A tyrosine projects from a loop of a putative gamma-glutamylcyclotransferase from Eubacteriales, in a site it shares with a tryptophan, a proline, several aliphatic side chains and a few acidic ones. This site is the target of a 69-residue minibinder. All structures here are computed, and every change in binding reflects a prediction of interface quality, not a measurement.

Target sequence: MIKIFVYGTLMRGGCYHKQFLAGHKFLGKGVISDYALYDLGSYPGIVPEEGEQVKGEVYGIDWRTMHKIDDLEDKGSLYSRKRVKVMLEDGKFTRAYIYVWNGPVSPENKVDFDRQPWREKDS

Starting binder: QEEEIREKLKKAKEGTVAQVTLDGYMAHVFRQDGRLTLLKVKPIDRPDDPEASERVEAAVERIVAEVNQ

Predicted complex (target, then binder):
């Protein structure tokens, strides 16, 4: 079982959740450290930023599903896949894969922790 | 079709990625400091065809250049 931490369109209620994660085991809500979340409009991105945190969800998946998500996230171009420590709601830690944005960000679009998780916008 | 893309890119918000479609491909265009940059062109529900992808990339780059003027 592979663990993935999602923070955007793959979360429950997001536009890609049913397509990629429906039927996979939800392992809990979690937080990763030293990444900042940016609102890119139709989807979000996270980038390394010391002292920042990102809220998200952890799922157990298989390699076939990981490969499909790699294609969705354009691994190696728009996003890079990394493995990080996630703190779960019960205070336990696990390791999960995340997708880190490789593109530019604008400081005014940073989503502070209190305004997370990211939500798709209707506009 | 290209006119709709041009208008959407002109309205793109600072610091966001605009998504535009052309010929079965999705283009991701980022706006920063008033300038647009094409980040990536990806197929939508079709196999990638490098020749078609290159044509779409060139078309979107031309439109981006026009809007950046």
């Amino acid at each position: 079982m592979i663990k993935i931490f999602v923070y955007g369109t793959l979360m429950r209620g997001g536009c890609y959740h049913k397509q990629f994660l429906a039927g996979h085991k939800f392992l809990g809500k979690g937080v990763i450290s030293d990444y900042a979340l940016y609102d890119l409009g139709s989807y979000p991105g996270i980038v390394p930023e010391e002292g920042e945190q990102v809220k998200g969800e952890v799922y157990g998946i298989d390699w076939r599903t990981m490969h499909k998500i790699d294609d969705l996230e354009d691994k190696g171009s728009l996003y890079s896949r990394k493995r990080v420590k996630v703190m779960l709601e019960d205070g336990k830690f696990t390791r999960a894969y995340i997708y880190v944005w490789n593109g530019p960000v604008s400081p005014e679009n940073k989503v502070d922790f209190d305004r997370q998780p990211w939500r798709e916008k209707d506009s | 079709q290209e006119e709709e893309i041009r208008e959407k890119l002109k309205k793109a918000k600072e610091g966001t990625v605009a998504q535009v479609t052309l010929d079965g491909y999705m283009a991701h265009v980022f706006r920063q400091d008033g300038r647009l940059t094409l980040l990536k062109v990806k197929p939508i529900d079709r196999p990638d065809d490098p020749e078609a992808s290159e044509r779409v990339e060139a078309a979107v780059e031309r439109i981006v250049a026009e809007v950046n003027q």

The binder presents three strands to the site. Its V17 forms a backbone-to-backbone hydrogen bond with target L40, and its H28 hydrogen-bonds to the tyrosine, Y43. Binder F30 and Q32 meet the target loop carrying P104 and V105, while binder L39, K40 and K42 face the target stretch from D71 to L78. All mutations are in the binder, and each variant is built on the current lead, initially this starting design.

## Variant 1: Q19L+Q32F+K40V

The predicted effect of Q19L+Q32F+K40V is strongly favorable for binding. On strand 1, position 19 shifts from target Y43 to S42. On strand 2, position 32 trades a hydrogen bond to the target's V105 backbone for ring contact with P104 and V105. On strand 3, position 40 loses its salt bridge to target D74 and its contact with S77, but keeps L78.

Binder V17 also gains a backbone hydrogen bond to target S42, and binder F30 exchanges target V105 for W101. Added nonpolar burial plausibly outweighs the polar losses, though no single mutation can take the credit. All three are carried forward.

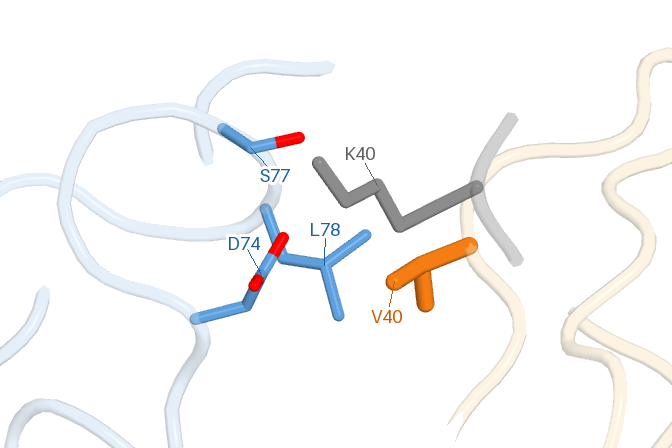
K40V beside target D74, S77 and L78, with the old side chain gray, the new one orange and target residues blue. Only one of the repeated predictions is pictured each time, with dashes for its possible hydrogen bonds; a bond that most other predictions lack is treated as absent in the text.

## Variant 2: E57K

Against the target, E57K makes for a better predicted binder. Neither side chain at this helix 2 position keeps hold of the target, so contacts do not explain the gain. The variant becomes the current lead.

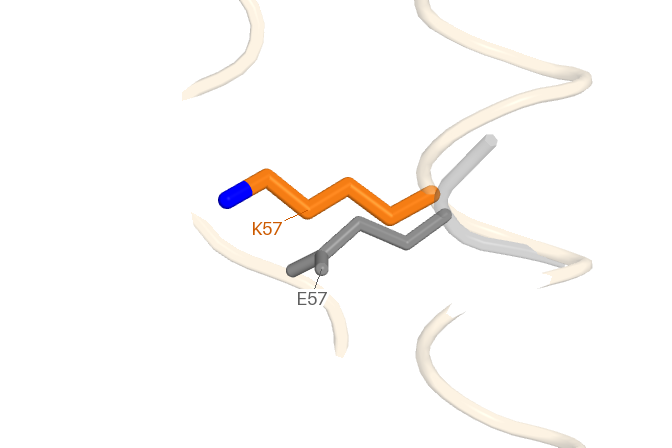
E57K, with no target residue near enough to draw.

## Variant 3: E14K+F30W

The E14K+F30W variant should, by prediction, bind far less tightly than the current lead. In the lead, loop residue E14 makes a backbone hydrogen bond to target N109, and F30 rests against target W101 and P104. The variant cannot be placed reliably. The larger indole may crowd that patch, but the charge reversal could also be responsible.

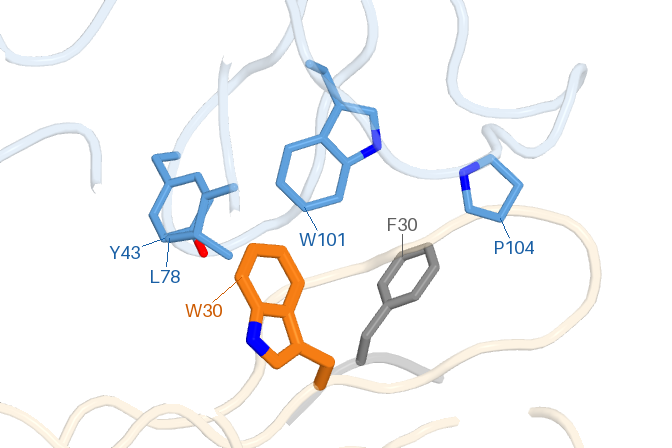
F30W laid onto the earlier design's pose, with target Y43, L78, W101 and P104.

## Variant 4: F32L+E61R

The F32L+E61R variant is expected to bind far less avidly than the current lead. Leucine keeps target P104 but loses V105, and binder V17 loses its bond to target S42, although other contacts appear. Position 61, on helix 2, stays off the interface, so losing the ring is the likelier cause.

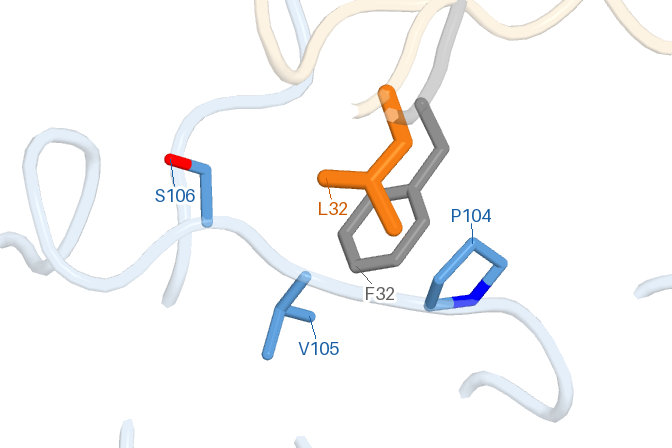
F32L with target P104, V105 and S106.

## Variant 5: E14K+L19E+V40S

The computed effect of E14K+L19E+V40S is strongly unfavorable for binding, and no dependable complex emerges. In the lead, E14 bonds to target N109, while L19 and V40 lie against target S42 and L78. Glutamate and serine may be costly to bury there, but their effects cannot be separated from that of E14K.

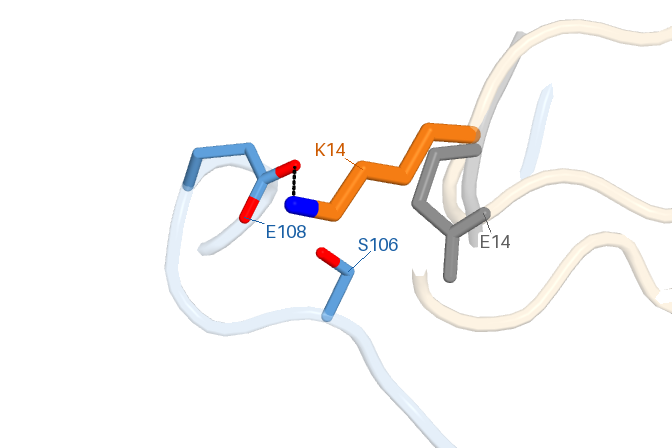
E14K with target S106 and E108.

## Variant 6: F32V

Against the target, F32V makes for a much worse predicted binder. Valine still touches target P104 but no longer reaches V105. This lone mutation isolates position 32 and suggests that hydrophobicity is not enough: a broad ring can cover both proline and valine, where a short branched chain cannot.

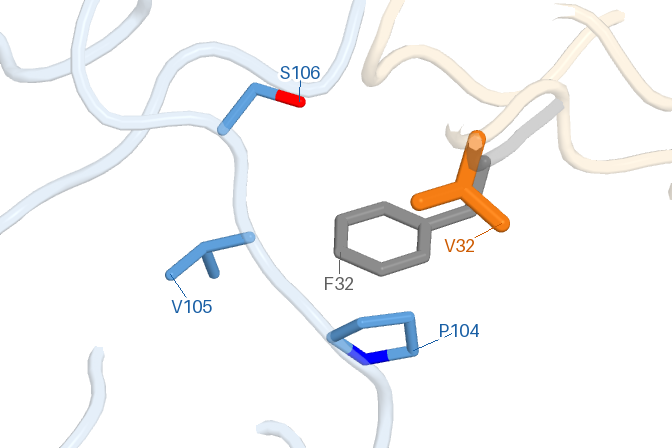
F32V with target P104, V105 and S106.

## Variant 7: V17A+L19V+F32L

The V17A+L19V+F32L variant is predicted to bind far less tightly than the current lead. It trims the side chains that meet target Y43 and W101 (binder V17), S42 (binder L19), and P104 and V105 (binder F32). Lost nonpolar surface is a reasonable explanation, though the variant's placement is too uncertain to confirm it.

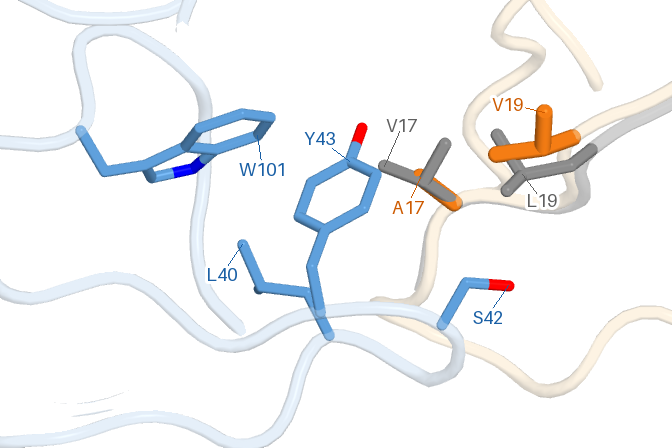
V17A+L19V with target L40, S42, Y43 and W101.

## Variant 8: E7R+A12L

The E7R+A12L variant is expected to bind more avidly than the current lead. Position 7 lies on helix 1 and position 12 in a loop. Neither has a lasting target contact before or after, which leaves the gain unexplained. Both mutations join the lead.

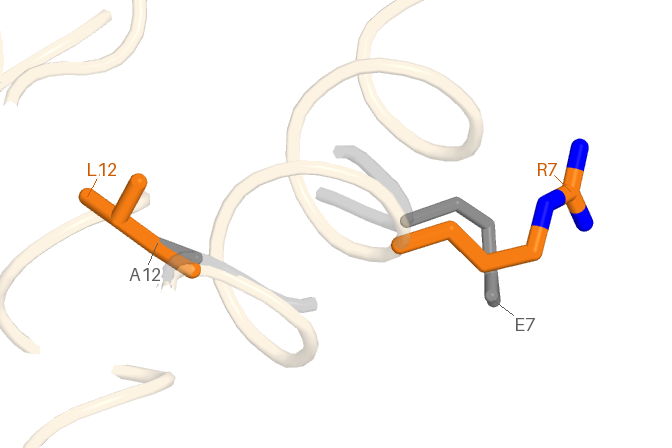
E7R+A12L, with no target residue near enough to draw.

## Variant 9: F32V+K42R

The modelled effect of F32V+K42R is strongly unfavorable for binding. Position 32 again loses target V105. On strand 3, arginine keeps lysine's hydrogen bond to the target's D71 backbone and adds L72, but gives up the D74 salt bridge. F32V was damaging alone and may account for the whole drop.

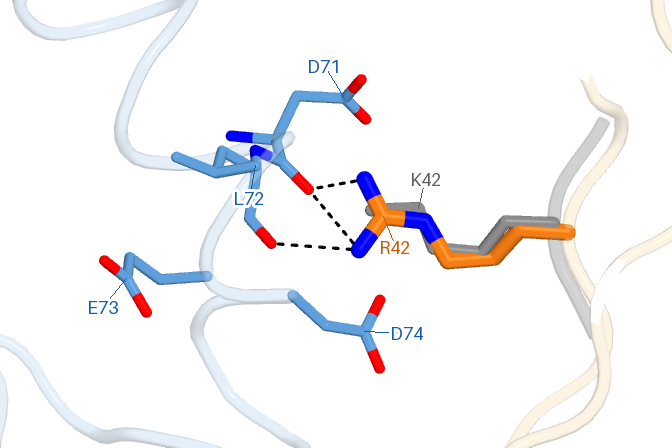
K42R with target D71, L72, E73 and D74.

## Variant 10: G15Y+V17S

Against the target, G15Y+V17S makes for a much worse predicted binder, with no trustworthy placement. In the lead, G15 on strand 1 only grazes target D39, L40, S106 and N109, and a tyrosine may not fit there. Serine at 17 could keep the backbone hydrogen bonds but offers target Y43 little nonpolar surface.

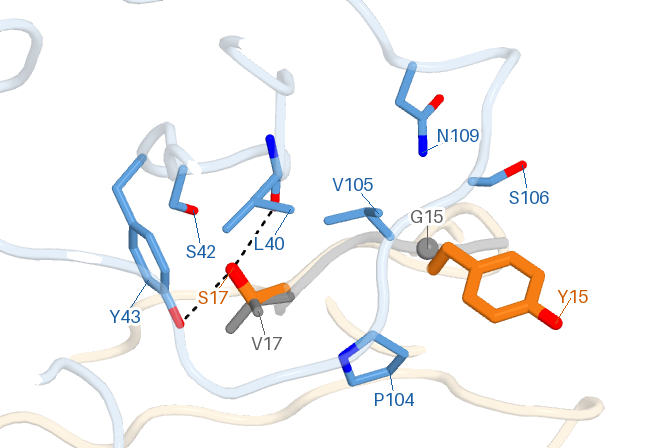
G15Y+V17S with target L40, S42, Y43, P104, V105, S106 and N109.

## Variant 11: F30L+F32K+V40F

The F30L+F32K+V40F variant should, by prediction, bind far less tightly than the current lead. It removes both rings covering target W101, P104 and V105, introduces a charge there, and adds bulk beside target L78. Any of these could hurt, and the modelled complex is too uncertain to distinguish them.

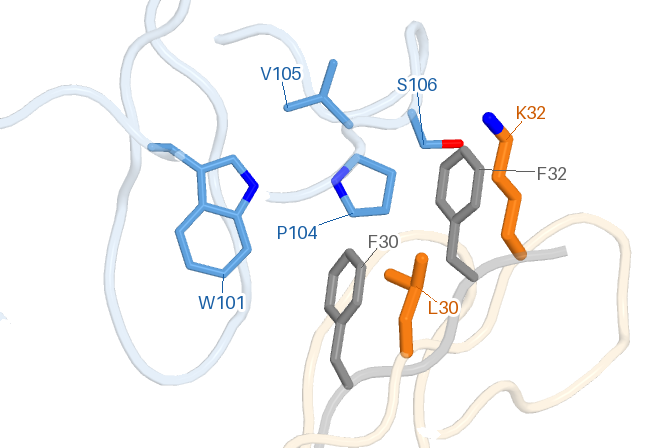
F30L+F32K with target W101, P104, V105 and S106.

## Variant 12: D33K

The D33K variant is expected to bind about as well as the current lead. Although it adjoins binder F32, this loop position makes no persistent target contact with either charge, which probably explains the tolerance. The mutation is not kept.

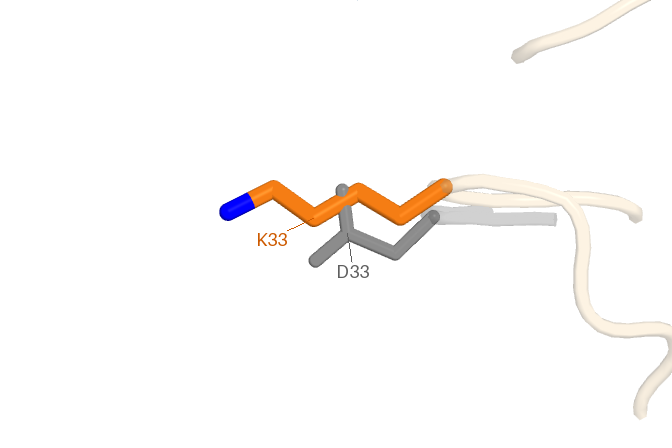
D33K, with no target residue near enough to draw.

## Variant 13: F32M+L39V+K42Q

The predicted effect of F32M+L39V+K42Q is strongly unfavorable for binding. Methionine still reaches target P104 and V105, and valine at 39 still meets target L78. Glutamine at 42 loses the hydrogen bond to target D71 and the salt bridge to D74. That loss may matter, or a flexible methionine may be a poor substitute for a flat ring even with the same neighbors.

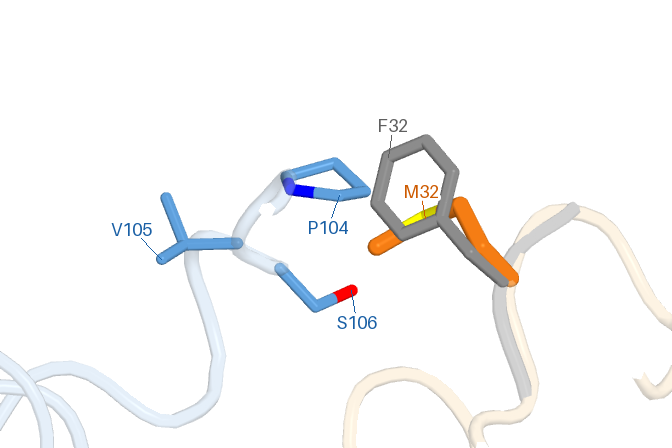
F32M with target P104, V105 and S106.

## Variant 14: K13V+G15H+F32M

Against the target, K13V+G15H+F32M makes for a much worse predicted binder. Histidine reaches target P104 and V105 and hydrogen-bonds to S106, while methionine retains only P104. Binder loop positions 13 and 14 lose their hydrogen bonds to target N109, and binder T16 leaves target G41. The new contacts apparently do not repay these losses.

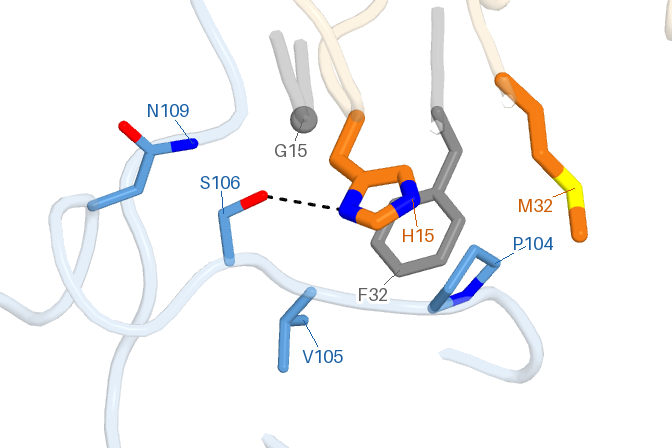
G15H+F32M with target P104, V105, S106 and N109.

## Variant 15: K10R

The K10R variant is predicted to bind about as tightly as the current lead. The exchange preserves a positive charge on helix 1, where neither residue steadily engages the target. The lead is unchanged.

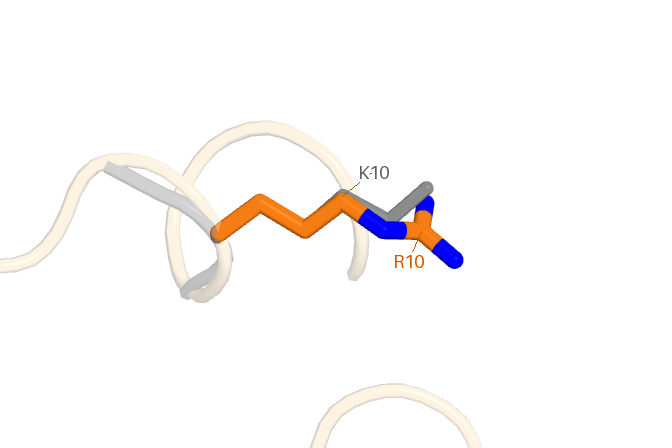
K10R, with no target residue near enough to draw.

## Variant 16: E2S+F32Q+K42R

The E2S+F32Q+K42R variant is expected to bind far less avidly than the current lead. Position 2, on helix 1, stays off the interface. Arginine preserves lysine's bonds to target D71 and D74 and adds a salt bridge to D71. Glutamine at 32 keeps target P104 but loses V105, making the missing ring the most plausible cause.

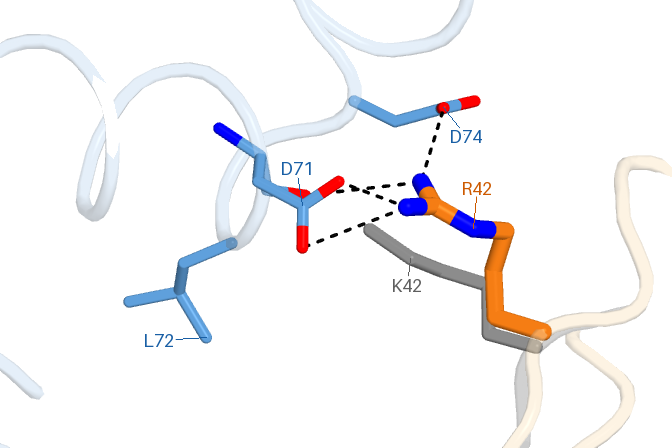
K42R with target D71, L72 and D74.

## Variant 17: R7E+H28P+F32L

The computed effect of R7E+H28P+F32L is strongly unfavorable for binding, and the binder finds no convincing position. Proline removes the side chain that leans on and hydrogen-bonds to target Y43 and, lacking an amide hydrogen, probably distorts strand 2. Its share is unclear, since the variant also removes the ring facing target P104 and V105 and reverses E7R.

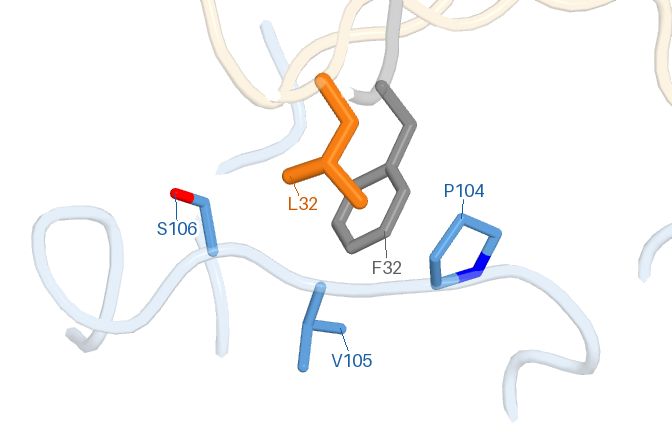
F32L with target P104, V105 and S106.

## What the target wants

The best design is variant 8, which carries E7R+A12L+Q19L+Q32F+K40V+E57K. Its interface is confidently modelled, and it is predicted to bind far better than the start.

Final binder: QEEEIRRKLKKLKEGTVALVTLDGYMAHVFRFDGRLTLLVVKPIDRPDDPEASERVKAAVERIVAEVNQ

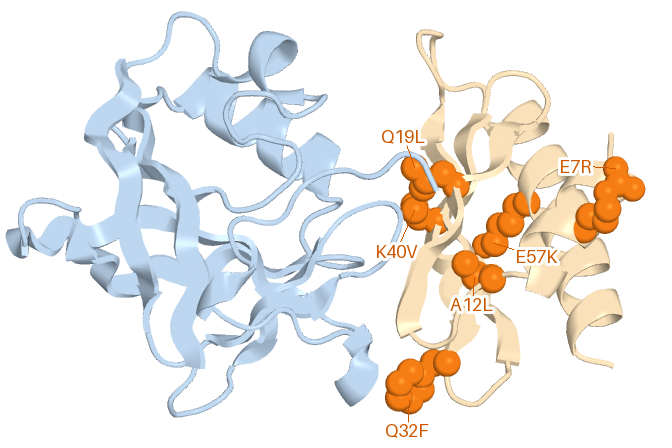
The final complex, with the target pale blue, the binder pale orange and side chains that differ from the start as orange spheres.

The predictions most clearly favor phenylalanine at binder position 32, covering target P104 and V105. Every variant that replaces it fares far worse, although only valine is tested alone.

With less certainty, because the evidence comes from combined mutations, they favor an aromatic F30 against target W101 and P104, aliphatic V17 and L19 along the target's L40 to Y43 loop, and aliphatic L39 and V40 on target L78. Polar contacts complete the preferred interface: binder H28 to target Y43, binder K13 and E14 to target N109, and a positive side chain at 42 toward target D71 and D74.

The same combinations argue against shrinking the nonpolar contacts or making them polar, adding bulk at binder positions 15 or 30, and putting proline in strand 2. Away from the interface, the predictions favor E57K and E7R+A12L for reasons the contacts do not reveal. Added positive charge is no general recipe, since D33K is predicted to change little.